The surface this antibody covered was a largely helical face of a DUF1398 domain-containing protein from Hyphomicrobiales, where greasy side chains lay beside charged loops.

The target sequence: MNTATIAECMTASFADTPFPLVVQKLAGAGVVSYRTDLMALRNTYYDGGSESFDERVPLADAPAIAATFDAGGVAETVKAIQRREIGYAEFLRRIMAAGCASYEVFFGGRKAVYVGRDGNAYVEPFPAAKT

The starting antibody Fv: VH: QVQLQQSGAELMNPGASVKISCKSTGYSDNKYLAEWVKQRPGHGLEWMGEIALLLEIVNHNEKFKGKAIFTADASSNTAYMELSSLTSEDSAVYYCARPLSFDIPTLAYWGQGTLVTVSA VL: DVLMTQTPLSLPVSLGDQASISCRSSQTLLKSNGKVRLEWYLQKPGQSPKLLIYKVSNRASGVPDRVSGSGSGTDFTLKISRVEAEDLGVYYCFQNSFLPLTFGGGTKLEIK

A model of the two together, with the target as the first chain:
């Protein structure tokens, strides 16, 4: 994996580079999936083999993660960032306040999976070419 | 030199479908968005939507969801737009555009436009 | 959707005049990270649009310094200090902050 490009993508995310651009640049760096751990504020990136790369998520003033998972609140927050109504920092804060402890983005599966402390989950497919 | 070359003008019957291509040359990164813009005669510009070429991640203007289908071939740096169930409202020039850079997602590079005319 | 309103719709000028075109958004274009993405495009007859200004005030490559952009919040302005023949055409503002991306209705800069 190209770890310098991965680090650029983190910077770009906090500069509100659109999600489709960021994930395409990550795919070009050799990433096939990544996990954002909001409890630890860390990302882990995986290639198609046995490599992984960890980096810190530089979120200032991170809120407490709510004990219960509000799937509706996560879904609303995803729509807000997809419409560019909020930036990535605010996206992270809102999903944490909605009880999201982690999420994982799967390029081959074309989805993101948001998981709470209680193991409840919300699955968000990538926006489809035919819809 | 960055150049966006669109497919040629189309004269179509009502109810038919048409597929417009937009090939980028001199544009070094096939991972960026392609934007689609409609301009009816005597009207302004209207953003239709965008596609990220490598993973084919699409954002539609809701107005065109169901009318326009965006696809891509990243290996040839080509974006496609298919218009279905054509009516006179679809008679327009259609442009593709690409961003200046990864972190400056403007409509910096434009194709020459593709005229679609739907006969009465 | 963010409505972009341009005034005037038509702006007749003599060569050498100063021109000013207004663009107003139906909501602030200021994002939570402090960024504003407001752009200006020029379309000459029979041509594709051309990027003039991005991020409110940054000139694109090859755009002369007599063309400038300014504004904040909901109110934005394009100014041309001394109009030349190459400046004639239709000017569009464009907000790139919120989906759907939206253009203003256009302002035709033309000779009196």
């Amino acid at each position: 994996m190209n770890t310098a490009t991965i680090a650029e993508c983190m910077t770009a995310s906090f500069a509100d580079t659109p999600f489709p651009l960021v994930v395409q640049k990550l795919a070009g760096a050799g990433v096939v999936s990544y996990r954002t751990d909001l409890m630890a504020l860390r990302n882990t990136y995986y290639d198609g083999g046995s490599e992984s790369f960890d980096e810190r998520v530089p979120l200032a003033d991170a809120p407490a993660i709510a004990a219960t998972f509000d799937a509706g609140g996560v879904a609303e927050t995803v729509k807000a960032i997809q419409r560019r109504e909020i930036g990535y920092a605010e996206f992270l804060r809102r999903i944490m306040a909605a009880g999201c402890a982690s999420y994982e983005v799967f390029f081959g599966g074309r989805k993101a999976v948001y998981v709470g402390r209680d193991g409840n989950a919300y699955v968000e497919p990538f926006p489809a070419a035919k819809t | 030199q960055v150049q966006l070359q669109q497919s040629g003008a189309e004269l179509m019957n009502p109810g038919a479908s048409v597929k417009i291509s937009c090939k980028s040359t001199g544009y070094s990164d096939n991972k960026y968005l392609a934007e689609w813009v409609k301009q009816r005669p005597g009207h302004g510009l209207e953003w239709m939507g965008e596609i990220a070429l490598l993973l084919e991640i699409v954002n539609h203007n809701e107005k065109f969801k169901g009318k326009a289908i965006f696809t891509a071939d990243a290996s040839s740096n080509t974006a496609y737009m298919e218009l279905s169930s054509l009516t006179s409202e679809d008679s327009a020039v259609y442009y593709c555009a690409r961003p200046l850079s990864f972190d400056i997602p403007t409509l910096a590079y434009w194709g020459q436009g593709t005229l679609v005319t739907v006969s009465a | 959707d963010v409505l972009m309103t341009q005034t005037p719709l038509s702006l007749p000028v003599s060569l050498g005049d100063q021109a000013s075109i207004s663009c107003r958004s139906s909501q602030t274009l200021l994002k939570s990270n402090g960024k504003v993405r407001l752009e200006w495009y020029l379309q000459k007859p029979g041509q594709s649009p051309k990027l003039l200004i991005y991020k409110v005030s940054n000139r694109a490559s090859g755009v002369p310094d007599r063309v400038s952009g300014s504004g904040s919040g909901t109110d934005f302005t394009l100014k041309i200090s001394r109009v030349e023949a190459e400046d004639l055409g239709v000017y569009y503002c464009f907000q790139n902050s919120f989906l759907p991306l939206t253009f203003g209705g256009g302002t035709k800069l033309e000779i009196k």

Every structure and outcome here was computed, with no binding measurement behind it. Antibody residues carry HC or LC for heavy or light chain, numbered sequentially along each; residues without a prefix belong to the target.

We began with HC K31E and HC L55F. The lysine, in CDR-H1, had touched Q24; the leucine, in CDR-H2, had rested against V23, Q24, A27 and F107. Predicted affinity increased, making this mutant the baseline. HC E31 formed a salt bridge with K25, and HC F55 reached F126. Complementary charge and a fuller hydrophobic patch could each have contributed.

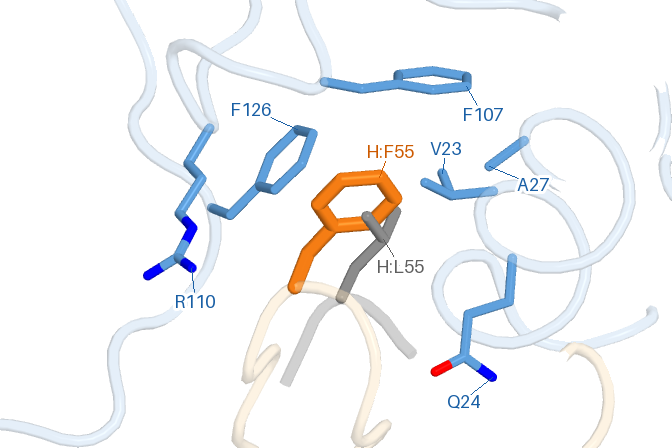
HC L55F among V23, A27, F107 and F126, with the old side chain gray, the new one orange and target residues blue. The close-ups each come from a single predicted structure, whose polar contacts are dashed; the text follows the consensus of the predictions, so the two can differ.

Onto that went HC Y32F and LC S32E. The tyrosine's backbone had hydrogen-bonded to Q24, while the CDR-L1 serine had no steady partner. Predicted affinity rose, and both mutations were carried forward. HC F32 only grazed Q24, but LC E32 met I86 and E90 and hydrogen-bonded to the G87 backbone. Nearby, LC K31 gained a salt bridge with D16, so better anchoring of CDR-L1 was the likelier explanation.

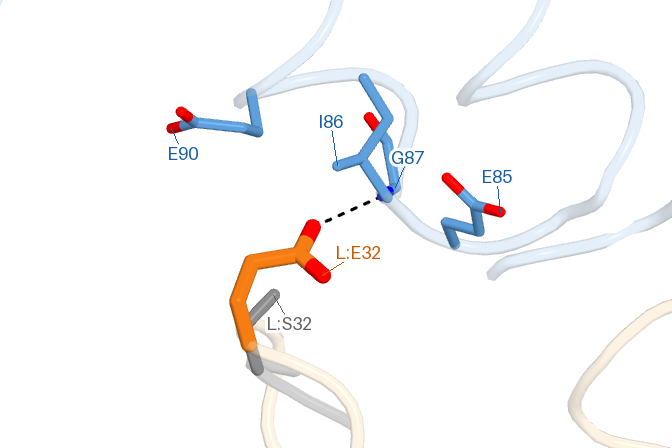
LC S32E beside I86, G87 and E90.

The next mutant combined HC A52E, HC L54Q and LC F98W. The alanine had sat against P20 and Q24, the leucine against Q24, and the phenylalanine against E85. It came out far behind in the prediction. Although HC E52 hydrogen-bonded to Q24 and LC W98 added R84, the backbone bonds from HC 53 and HC 54 to Q24 vanished. Crowding polar side chains there may have unseated CDR-H2.

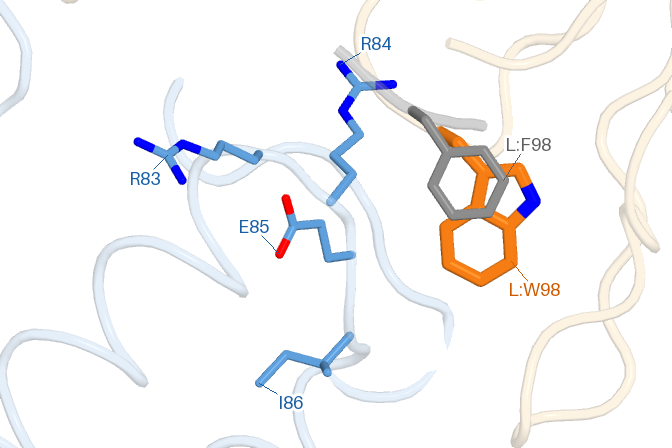
LC F98W near R84 and E85.

HC L54H and HC E56R replaced that same leucine on Q24 and a glutamate paired with R110. Predicted affinity fell. The histidine preserved the Q24 contacts, whereas the arginine scarcely reached R110 or P127. Trading a salt bridge for a like charge probably accounted for the decline.

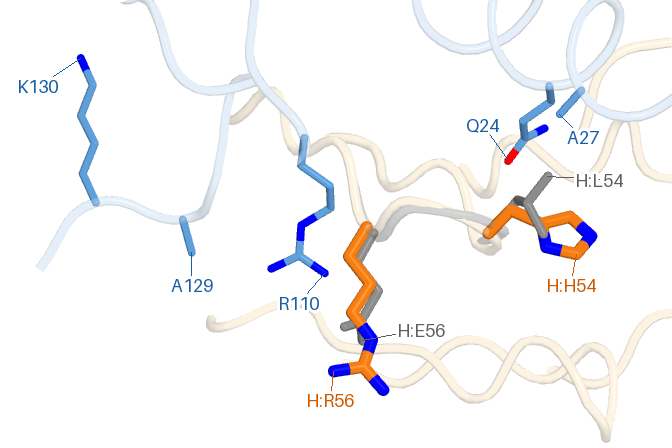
HC E56R and HC L54H with Q24 and R110.

Then came HC F102I, LC E32D and LC K35N. The CDR-H3 phenylalanine had lain against A12, T17, L21 and K25, the glutamate against I86, G87 and E90, and the lysine against A15. The prediction was essentially unchanged, so the baseline stood. HC I102 found similar hydrophobic company, and LC N35 hydrogen-bonded to A15 and D16. However, LC D32 sat near the like-charged E90, and salt bridges to D16 and R110 disappeared. Gains and losses perhaps cancelled.

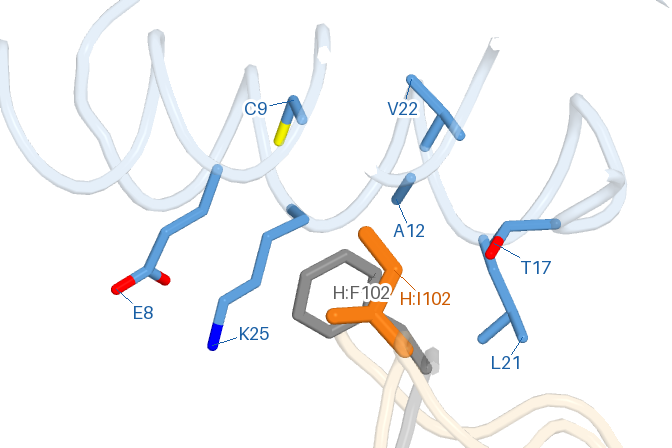
HC F102I among C9, A12, T17, V22 and K25.

HC F55W was tried with LC S97L and LC L99K. The phenylalanine had covered V23, A27 and F107. In CDR-L3, the serine had brushed R84, and the leucine had lain along R83 and R84, bonding backbone to backbone with R83. The predicted loss was large. No reliable bound arrangement emerged, leaving only guesses: tryptophan might have been too bulky, or lysine repelled by the arginines.

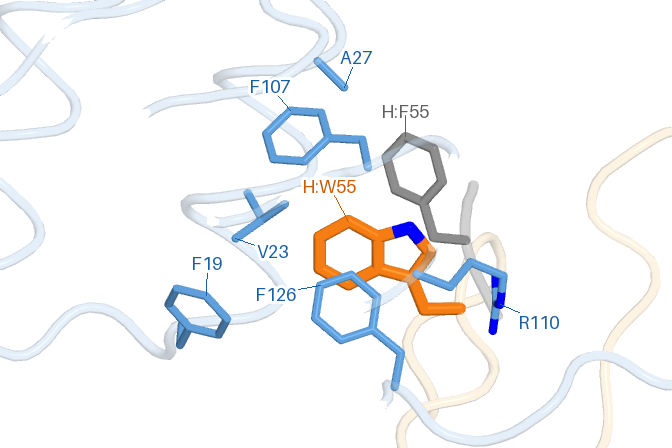
HC F55W with V23, A27, F107 and F126.

Another mutant carried HC E31N, LC K31W and LC R37N. The glutamate had paired with K25, the lysine with D16, and the arginine had hydrogen-bonded to the A15 and D16 backbones. Predicted affinity decreased. HC N31 bonded to the K25 backbone, LC W31 spread across D16, R84, I86 and G87, and LC N37 lost touch. The extra packing apparently could not repay the lost salt bridges and hydrogen bonds.

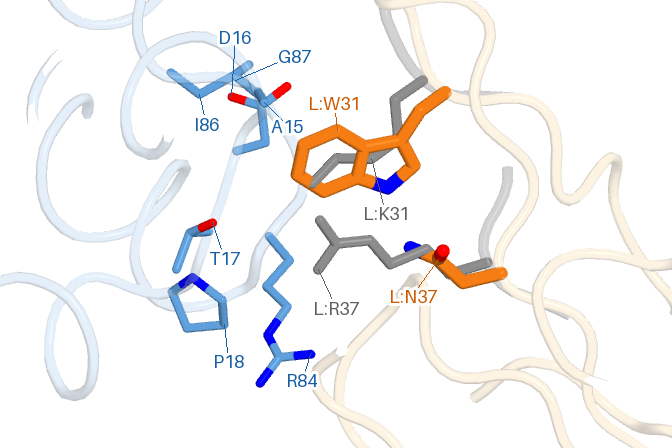
LC K31W and LC R37N around A15, D16, R84 and I86.

HC F32Q and HC L53Y changed a residue that skimmed Q24 and another whose backbone bonded to it. Predicted affinity held level, and neither was kept. Both newcomers bonded to Q24 through the backbone, which presumably made their side chains less important.

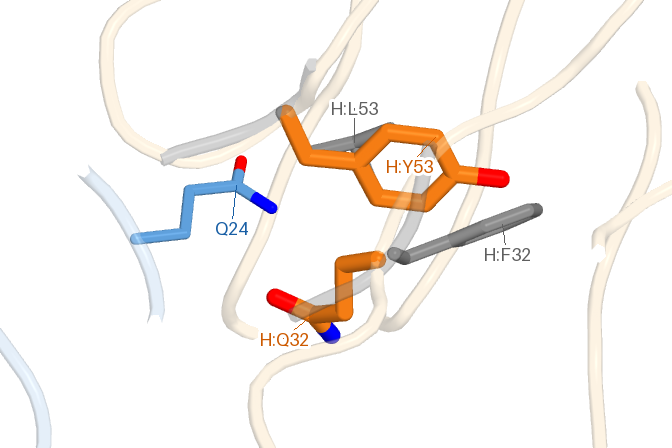
HC L53Y and HC F32Q beside Q24.

HC F32M revisited that lightly engaged position, alongside HC A52G, which removed a methyl group from against P20 and Q24. The mutant tied with the baseline in the prediction and was set aside. The methionine's backbone bonded to Q24, while the glycine made little contact. New packing by HC F55 on Q24 and HC I57 on F19 may have compensated.

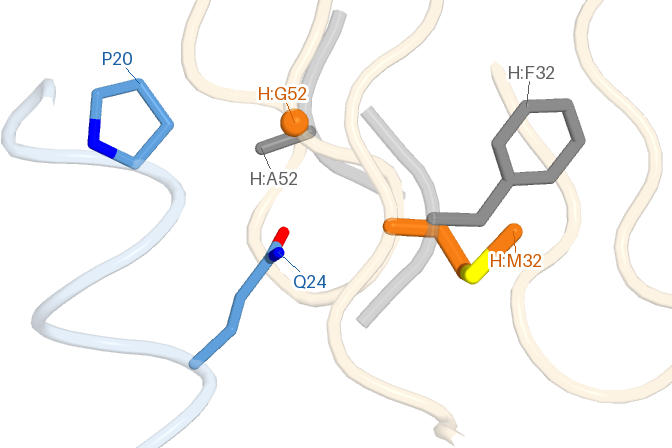
HC A52G and HC F32M near P20 and Q24.

We turned to HC L33N, LC S97G and LC L99Y, whose original residues had, respectively, touched L21, brushed R84, and held R83 and R84. This mutant came out behind in the prediction. The asparagine still touched L21 and the glycine remained peripheral. The tyrosine reached Q82 but lost the R83 backbone bond, and HC E50 lost its salt bridge with R84. A loosened hold on those arginines was a plausible cause.

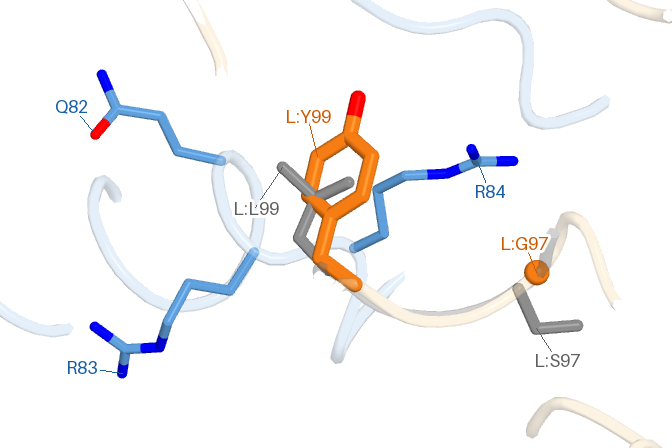
LC L99Y and LC S97G with Q82, R83 and R84.

HC L54A, HC F55H and HC N59L all lay in CDR-H2. The leucine had held Q24, the phenylalanine had covered V23, A27 and F107, and the asparagine had just reached P20 and P127. Predicted affinity fell sharply. HC L59 settled against both prolines, but HC A54 nearly let go of Q24, and HC H55 kept F107 while losing V23 and A27. Smaller side chains probably left this surface poorly covered.

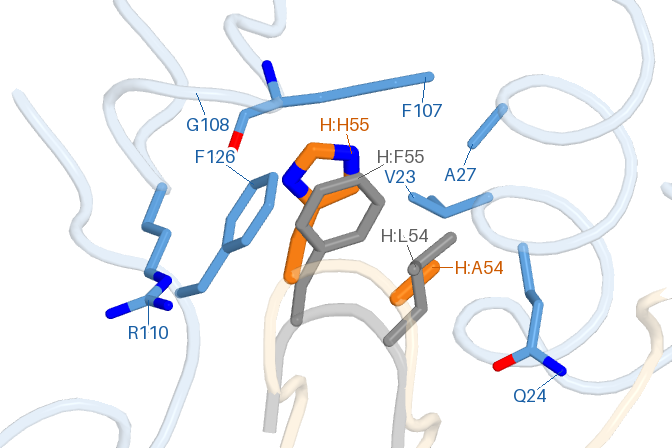
HC F55H and HC L54A with V23, Q24, A27 and F107.

HC F32Y restored the original tyrosine at the fringe of Q24, together with LC N33S and LC K35N, where asparagine had bonded to D16 and lysine had touched A15. The result was a predicted gain and a new baseline. The tyrosine stayed marginal, the serine kept the D16 bond, and LC N35 bonded to both D16 and the A15 backbone. LC E32 gained a salt bridge with R93, though LC K31 lost its own with D16. The added hydrogen bonds may have helped, but LC K35N had also appeared in a neutral mutant, so it could not take sole credit.

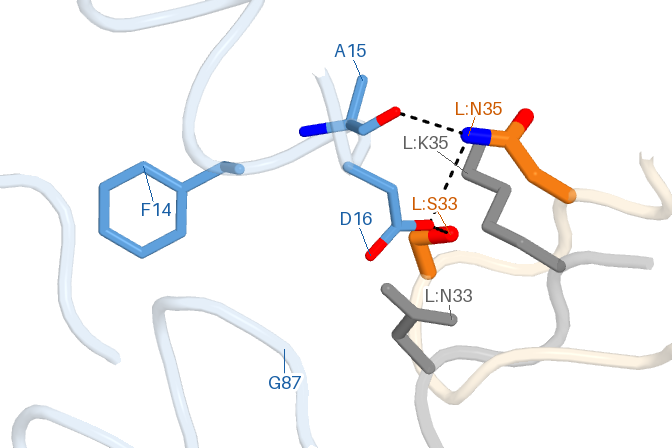
LC N33S and LC K35N beside A15 and D16.

From there, HC L33F and HC F55N replaced the leucine on L21 and the ring spanning V23, A27, F107, R110 and F126. Predicted affinity decreased. HC F33 added P18 and P20, but HC N55 abandoned the hydrophobic patch for P20 and Q24, and the HC E56 salt bridge with R110 broke. Uncovering the patch likely outweighed the additions.

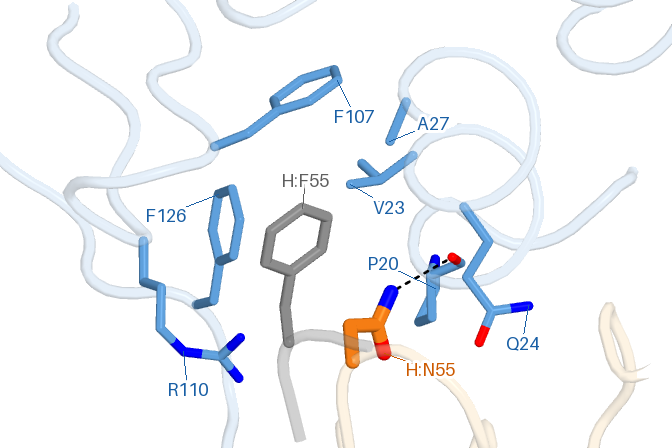
HC F55N with P20, V23, Q24, F107 and F126.

HC Y32F, HC F55L and HC I57R altered the marginal tyrosine, that same ring, and an isoleucine against P20, F126 and P127. A large predicted loss followed. HC F32 bonded to Q24 through its backbone, HC L55 fell short of F126, and HC R57 gained F19 but lost P127. The R110 salt bridge and the HC V58 backbone bond to P127 also went. Since the first two residues had each featured in an earlier baseline, a charge among hydrophobic neighbors was the leading suspect.

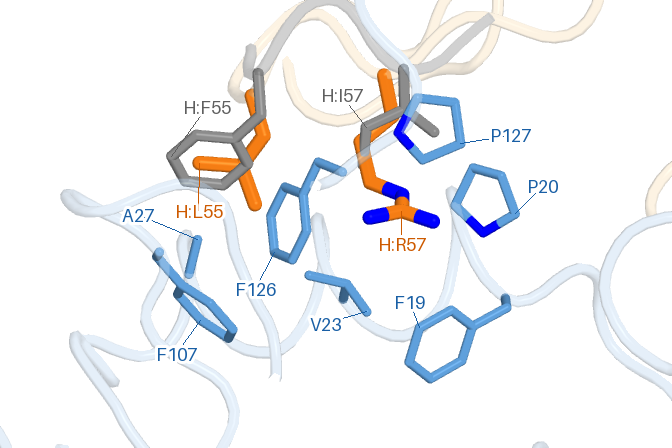
HC F55L and HC I57R among F19, P20, F107, F126 and P127.

The best design was therefore the baseline carrying HC K31E, HC L55F, LC S32E, LC N33S and LC K35N. It came out far ahead of the start in the prediction, with a confidently modelled interface.

Its sequence: VH: QVQLQQSGAELMNPGASVKISCKSTGYSDNEYLAEWVKQRPGHGLEWMGEIALLFEIVNHNEKFKGKAIFTADASSNTAYMELSSLTSEDSAVYYCARPLSFDIPTLAYWGQGTLVTVSA VL: DVLMTQTPLSLPVSLGDQASISCRSSQTLLKESGNVRLEWYLQKPGQSPKLLIYKVSNRASGVPDRVSGSGSGTDFTLKISRVEAEDLGVYYCFQNSFLPLTFGGGTKLEIK

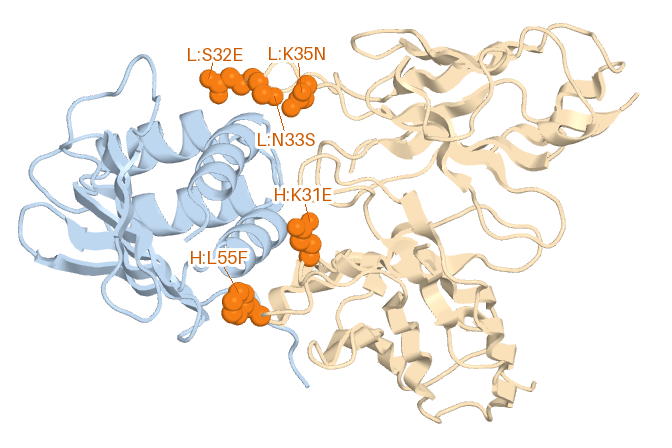
The whole final complex, with the target pale blue, the antibody pale orange and side chains differing from the start as orange spheres.

So what did this target want? With mutations always tested in groups, the lessons remained inferences. The predictions favored a hydrophobic CDR-H2: phenylalanine at HC 55 over V23, A27, F107 and F126, isoleucine at HC 57, and leucine at HC 54, with backbone bonds to Q24. HC 102 seemed to accept either phenylalanine or isoleucine, and HC 32 tolerated several side chains.

Around that core, they favored glutamates at HC 31, HC 50, HC 56 and LC 32, facing K25, R84, R110 and R93. Hydrogen-bond donors at LC 31, 33, 35 and 37 suited the region around A15 and D16, and leucine at LC 99 suited R83 and R84. The changes to avoid, by these predictions, were positive charges at HC 56, HC 57 or LC 99, polar or oversized replacements at HC 55, and extra packing bought at the cost of established hydrogen bonds and salt bridges.